Biochemist: The target is a bacterial cold-shock protein: MKETGTVKFFNEAKGFGFIKNEQGKDFFVHVSVLKGGTLNEGERVEFETREGKKGMEAFNVKVLG

The starting minibinder is: MIEEVFNKLLDVIEKLYEEGEEMSDAEILEYISKIDRYLEILRILLESEEERRKAKSQKKYRDLKSFWRRQKKFILRKLLQ

Here is the predicted structure of the unmutated complex.
């Protein structure tokens, strides 16, 4: 299922951050799921979600703006 | 230093997400406890007058705390089913 949200935090040195969707839920995102780039705080994104043992994660992340 | 504690917190979170599928329930609970401890240390450090002037650090703490609170709740529900 594809969702939209905003990048709330991203640390380039550690290679991860999180995205908050329109309902206020948070999703972990690792740089490895990005196609050759990084994310910036405040960017709008489209992404897919998966549920894991360690929580909700985003993958197939695409910047919308 | 507050930045050192932030870096340690981020390292623990990253390791949980990278290796969590291989962790036992006990190991996951240890990581949860460690993350909670680092967040508490950050809260205490940010209450000092000197550190309070760092609005960026306050925002970073609030965003990480909000993120972790939701993820911890989810993880604990899965473990305690």
């Amino acid at each position: 299922m594809k969702e939209t949200g905003t990048v709330k935090f991203f640390n380039e040195a550690k290679g991860f951050g999180f995205i908050k969707n329109e309902q206020g839920k948070d999703f972990f995102v690792h740089v490895s799921v990005l196609k050759g780039g990084t994310l910036n705080e405040g960017e709008r994104v489209e992404f897919e979600t998966r549920e894991g043992k360690k929580g909700m994660e985003a993958f197939n992340v695409k910047v919308l703006g | 230093m507050i930045e050192e504690v932030f870096n340690k917190l981020l390292d623990v979170i990253e390791k949980l997400y990278e290796e969590g599928e291989e962790m036992s329930d006990a190991e996951i609970l240890e990581y949860i406890s460690k993350i909670d401890r680092y967040l508490e240390i950050l809260r205490i450090l940010l209450e000092s007058e000197e550190e309070r002037r760092k609005a960026k650090s306050q925002k970073k703490y609030r965003d990480l705390k909000s993120f972790w609170r939701r993820q911890k709740k989810f993880i604990l529900r899965k473990l305690l089913q």

All structures and binding outcomes discussed here are computed predictions, not measurements.

The first step puts methionine in place of the binder's Asp63, which rests on target Phe18 from helix 3. What happens?

Structural biologist: It is predicted to be neutral, so Asp63 stays. Methionine also reaches target Lys8 and Phe9, without evident gain.

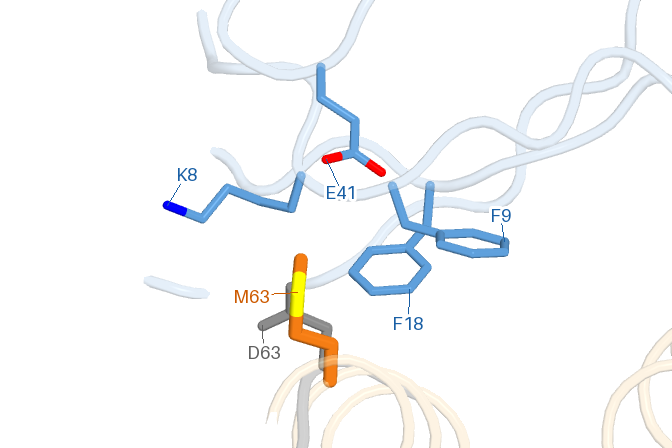
Methionine in place of Asp63 near target Lys8, Phe9 and Phe18, with the old side chain gray, the new orange and target residues blue. These views use one predicted model apiece and draw its polar contacts as dashes; the description keeps to bonds found in a majority of the models.

Biochemist: What about lysines in place of Ile28 and Phe74, and aspartate in place of Ile75? Together they touch target Glu51 and Lys53 through Met56.

Structural biologist: The variant ranks lower and cannot be placed reliably. Charging three hydrophobic positions probably spoils their packing around that target loop.

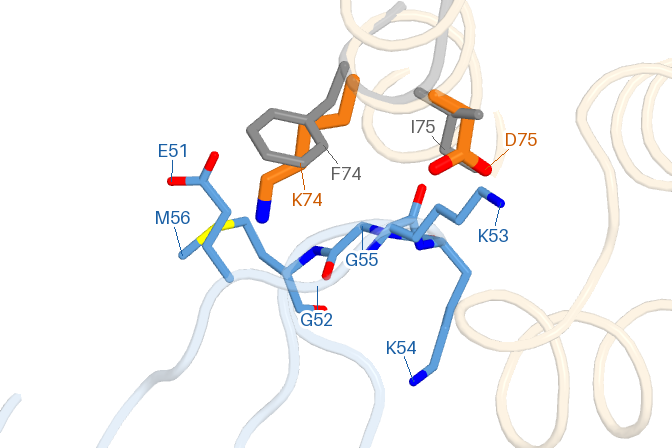
Lysine in place of Phe74 and aspartate in place of Ile75, overlaid on the earlier pose beside target Glu51 through Met56.

Biochemist: In helix 1, glycines in place of Leu10 and Tyr17, and aspartate in place of Glu21? Their target partners include Phe9 and Phe16, Phe28, and Lys54, respectively.

Structural biologist: This is predicted to impair binding, and the pose is uncertain. Lost aromatic packing or a floppier helix could be responsible.

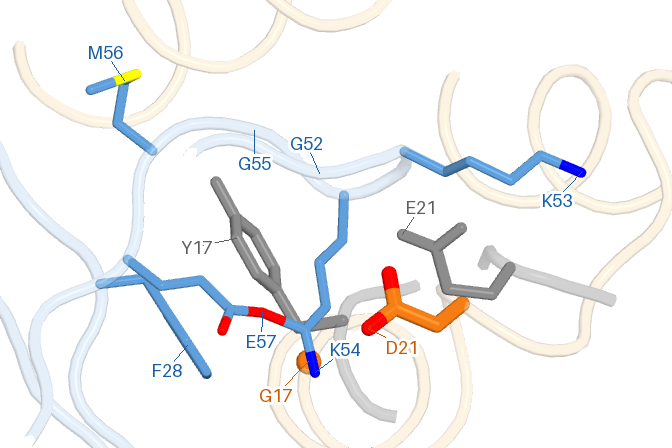
Glycine in place of Tyr17 and aspartate in place of Glu21, near target Phe28 and Lys54.

Biochemist: And glycine in place of Tyr17, valine in place of Phe74 and histidine in place of Lys78? Tyr17 touches target Phe28, Lys54 and Glu57, while the other two meet target Glu51.

Structural biologist: The modelled interface improves, making this the baseline. Gly17 hydrogen-bonds through its backbone to target Lys54, and Val74 packs against target Glu51, Gly55 and Met56. His78 trades a salt bridge for a hydrogen bond to Glu51 and touches target Gly52 and Lys53. Smaller residues may accommodate the loop better.

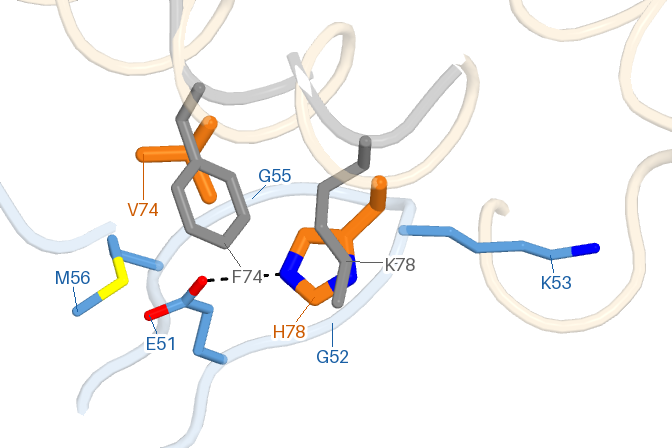
Valine in place of Phe74 and histidine in place of Lys78, near target Glu51 and Met56.

Biochemist: What if phenylalanine returns in place of Val74, against target Glu51, Gly55 and Met56?

Structural biologist: It ranks lower, so valine itself matters. Phenylalanine keeps only Met56, and binder Arg77 and His78 lose their bonds to Glu51, suggesting the ring is too bulky.

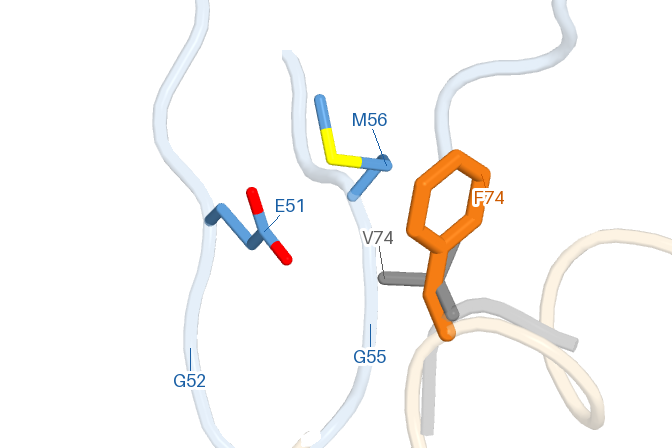
Phenylalanine in place of Val74, near target Glu51 and Met56.

Biochemist: How about methionine in place of Glu18, which hydrogen-bonds to target His30 from helix 1?

Structural biologist: That design is predicted to bind more tightly and becomes the baseline. Methionine loses the hydrogen bond but still lies against His30, whose ring may prefer a nonpolar neighbor.

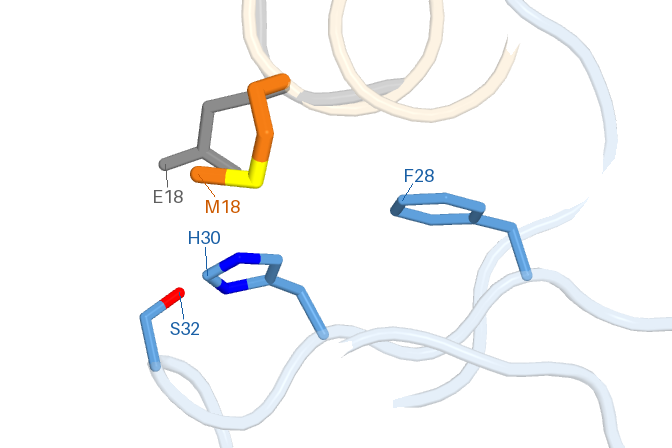
Methionine in place of Glu18, near target Phe28 and His30.

Biochemist: Next, alanine in place of Glu14, methionine in place of Arg77 and asparagine in place of His78? Glu14 touches target Phe16, and the others bond to target Glu51.

Structural biologist: The ranking hardly moves, and the baseline stands. Ala14 still meets Phe16, and Met77 loses the salt bridge. Asn78 hydrogen-bonds to Glu51 and the backbone of target Gly52, perhaps compensating.

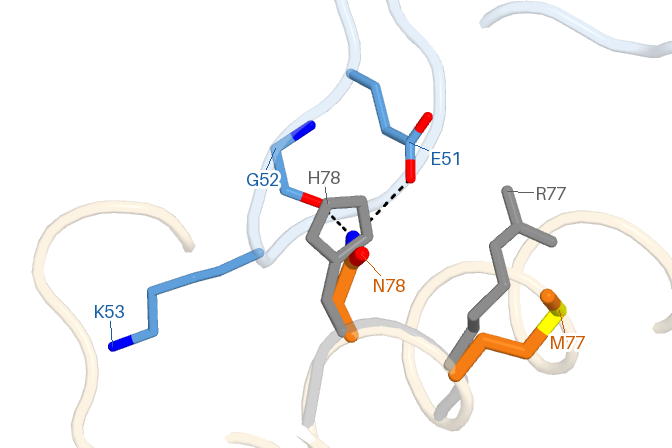
Asparagine in place of His78 and methionine in place of Arg77, near target Glu51 and Gly52.

Biochemist: And glutamate in place of His78, beside target Glu51, Gly52 and Lys53?

Structural biologist: The modelled interface deteriorates. Contact with Gly52 and Lys53 survives, but the hydrogen bond to Glu51 gives way to neighboring negative charges, which presumably repel.

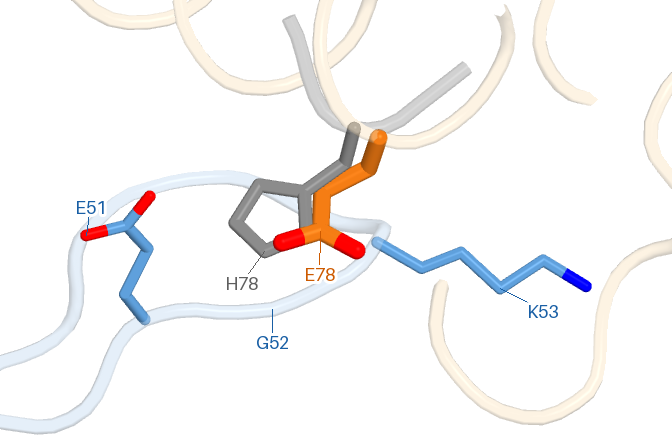
Glutamate in place of His78, near target Glu51.

Biochemist: What does leucine do in place of Glu14, against target Phe16?

Structural biologist: It is predicted to improve binding greatly and joins the baseline. Leucine keeps that contact, while binder Asn7, Met18 and Lys60 gain target Lys14, Phe28 and Phe9, respectively. A sizable hydrocarbon probably covers the ring better than glutamate or alanine, with no charge to bury.

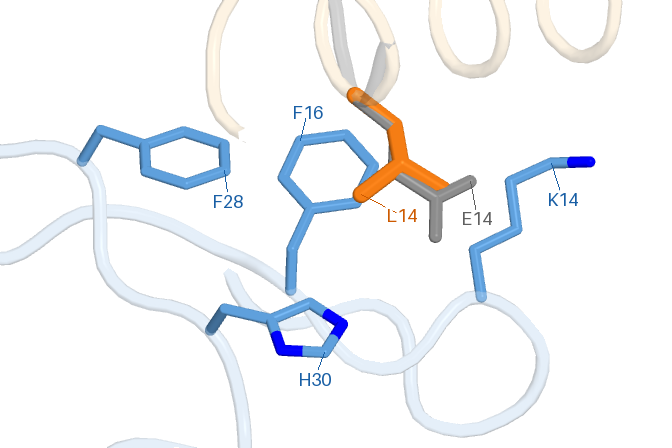
Leucine in place of Glu14, near target Phe16 and Phe28.

Biochemist: Now aspartate alone in place of Glu21, which leans on target Lys54?

Structural biologist: The prediction is neutral, so Glu21 remains. Aspartate adds a salt bridge to Lys54 and a backbone hydrogen bond to target Lys53, so the contacts don't explain the tie.

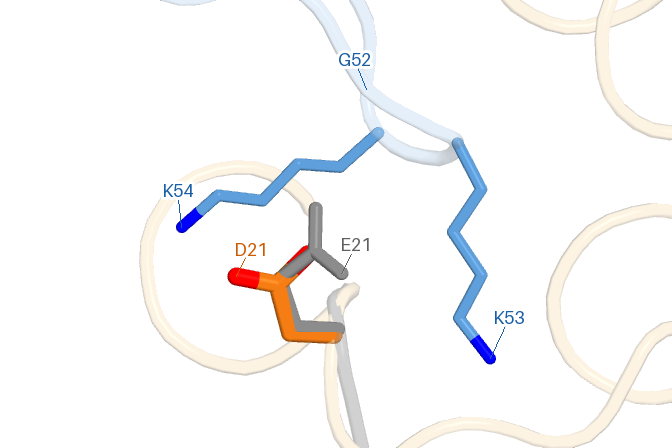
Aspartate in place of Glu21, near target Lys53 and Lys54.

Biochemist: Along helix 3, tryptophan in place of Asp63, valine in place of Gln71 and asparagine in place of Ile75? Asp63 now touches target Lys8, Gln71 bonds to target Met56's backbone, and Ile75 meets target Lys53 and Lys54.

Structural biologist: That ranks far lower, with no dependable binding geometry. Valine cannot make glutamine's side-chain hydrogen bond, and asparagine may suit the lysines' carbon chains poorly, but no single mutation can be blamed.

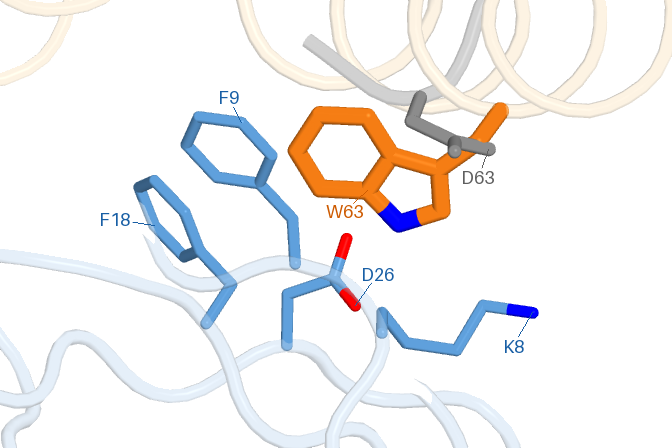
Tryptophan in place of Asp63, near target Lys8, Phe9 and Phe18.

Biochemist: What about valine in place of Gly17, whose backbone bonds to target Lys54?

Structural biologist: It is predicted to bind much more weakly. Valine keeps the bond and touches target Phe28, but binder Met18 loses that ring, which suggests crowding.

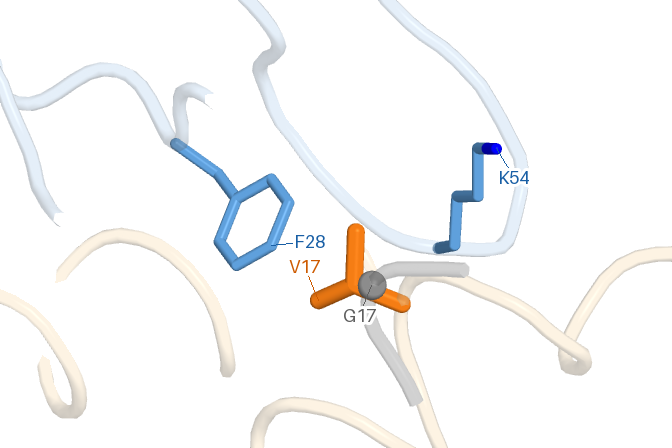
Valine in place of Gly17, near target Phe28 and Lys54.

Biochemist: Then tryptophan in place of Asp63, lysine in place of Arg70 and threonine in place of His78? Their target partners include Lys8, Asp26 and Glu51, respectively.

Structural biologist: The modelled interface deteriorates sharply. Trp63 and Lys70 keep the old contacts, but Thr78 loses Glu51, and binder Lys59 and Leu64 lose target Glu41 and Phe9. Both tryptophan's bulk and threonine's short reach may contribute.

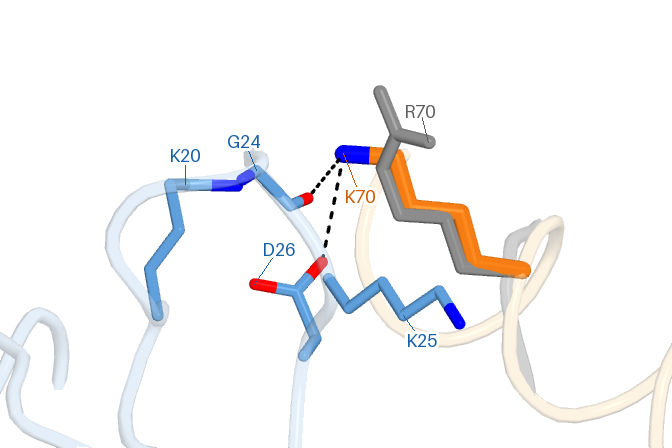
Lysine in place of Arg70, near target Lys20, Gly24 and Asp26.

Biochemist: And glutamine in place of Leu10, among target Phe9, Asn11, Lys14 and Phe16?

Structural biologist: It ranks level with the baseline and is not kept. A new hydrogen bond to Asn11 may offset the lost packing against Phe9.

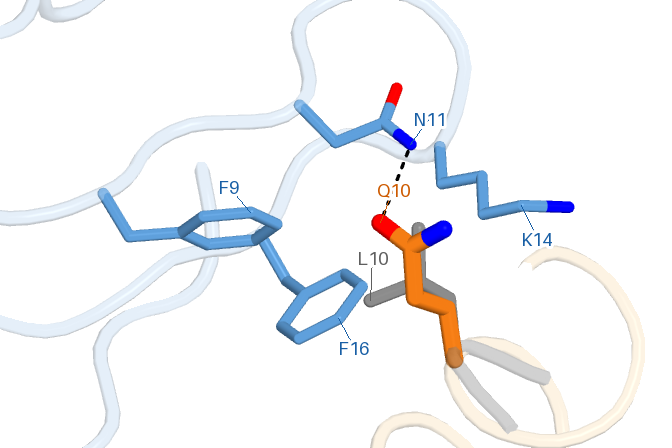
Glutamine in place of Leu10, near target Phe9 and Asn11.

Biochemist: Suppose glutamine in place of Leu10 comes with phenylalanine in place of Ser57 and glutamine in place of Arg70? Ser57 has no lasting target contact, while Arg70 pairs with target Asp26 near target Lys20.

Structural biologist: The combination is predicted to be beneficial and becomes the baseline. Gln10 bonds to target Asn11 while keeping Phe9, and Phe57 finds no steady partner. Gln70 hydrogen-bonds to Asp26 and to the target backbone there and at Gly24. Relieving repulsion from Lys20 may help, though Gln70 is never tested alone.

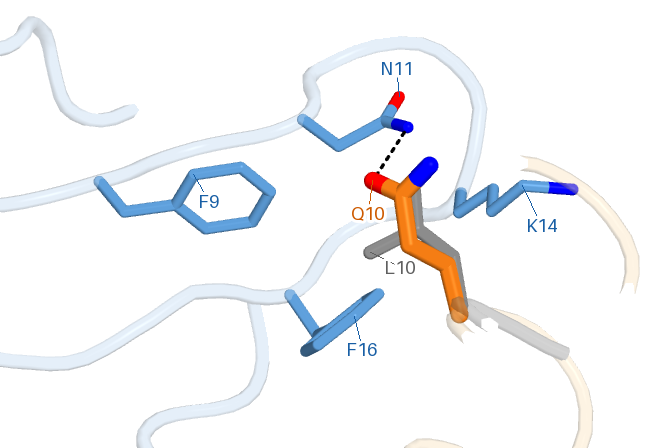
Glutamine in place of Leu10, near target Phe9, Asn11, Lys14 and Phe16.

Biochemist: How does glutamate fare in place of Gly17, the backbone partner of target Lys54?

Structural biologist: It is predicted to be deleterious. Glutamate keeps that bond and reaches target Phe28, but binder Ile13 and Ile75 lose target Phe16 and Lys53. As with valine, space seems limited.

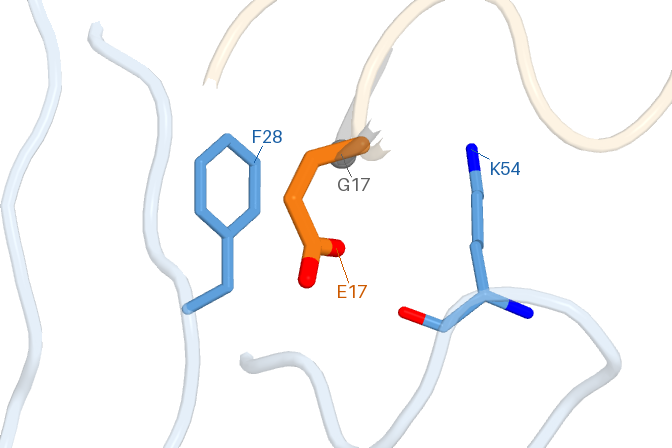
Glutamate in place of Gly17, near target Phe28 and Lys54.

Biochemist: What about aspartate in place of Glu21, and lysines in place of Ile28 and Ala55? Glu21 touches target Lys54, Ile28 touches target Lys53, and Ala55 has no stable partner.

Structural biologist: Predicted binding is about the same, so the baseline holds. Asp21 keeps Lys54, binder Lys28 only grazes Lys53, and binder Lys55 stays unengaged. Several loop contacts disappear, at no apparent cost.

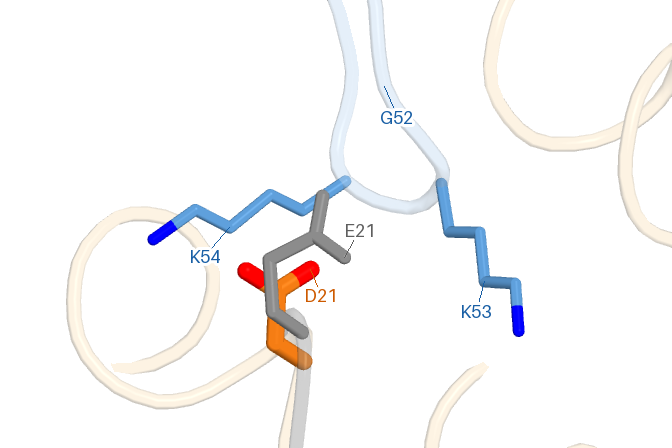
Aspartate in place of Glu21, near target Gly52, Lys53 and Lys54.

Biochemist: And glutamate in place of Asp25, in helix 2, without a persistent target contact?

Structural biologist: It is predicted to be neutral and is not adopted. Glutamate finds no partner either, which probably explains why.

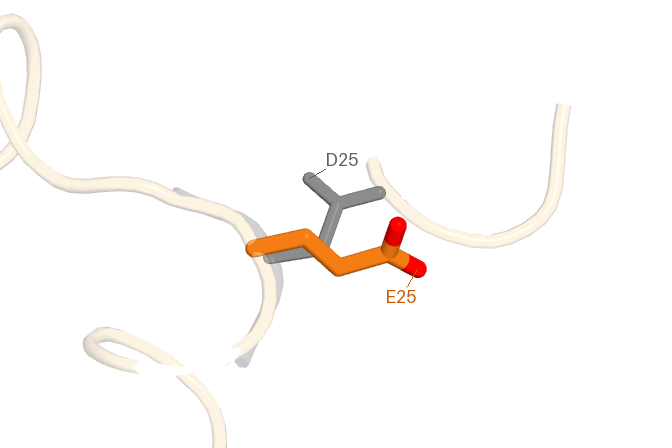
Glutamate in place of Asp25, with no target residue close enough to draw.

Biochemist: Which design ranks highest overall?

Structural biologist: The current baseline, which carries Gln10, Leu14, Gly17, Met18, Phe57, Gln70, Val74 and His78. It ranks far above the start, with a confidently modelled interface: MIEEVFNKLQDVILKLGMEGEEMSDAEILEYISKIDRYLEILRILLESEEERRKAKFQKKYRDLKSFWRQQKKVILRHLLQ

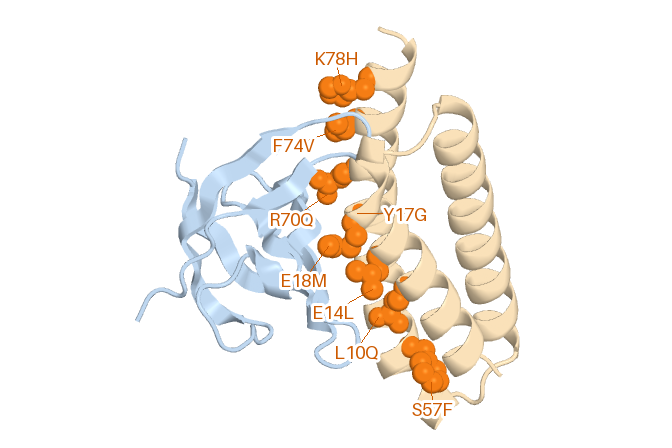
The final complex, with the target pale blue, the binder pale orange and side chains that differ from the start as orange spheres.

Biochemist: So what does this target want from a binder?

Structural biologist: The predictions favor nonpolar cover for its exposed rings: binder Ile13 and Leu14 on target Phe16, Met18 on target Phe28 and His30, Leu64 on target Phe9, and Phe67 on target Phe18 and Phe28. Around that patch, they favor uncharged hydrogen-bonding partners: binder Gln70 for target Asp26, Gln71 for target Met56's backbone, and His78 for target Glu51. Position 10 accepts leucine or glutamine.

Along the target's lysine-bearing loop, they favor glycine at binder position 17 and compact hydrophobic packing from Val74 and Ile75. They disfavor valine or glutamate at 17, phenylalanine at 74, and glutamate either against the rings at 14 and 18 or facing target Glu51 at 78.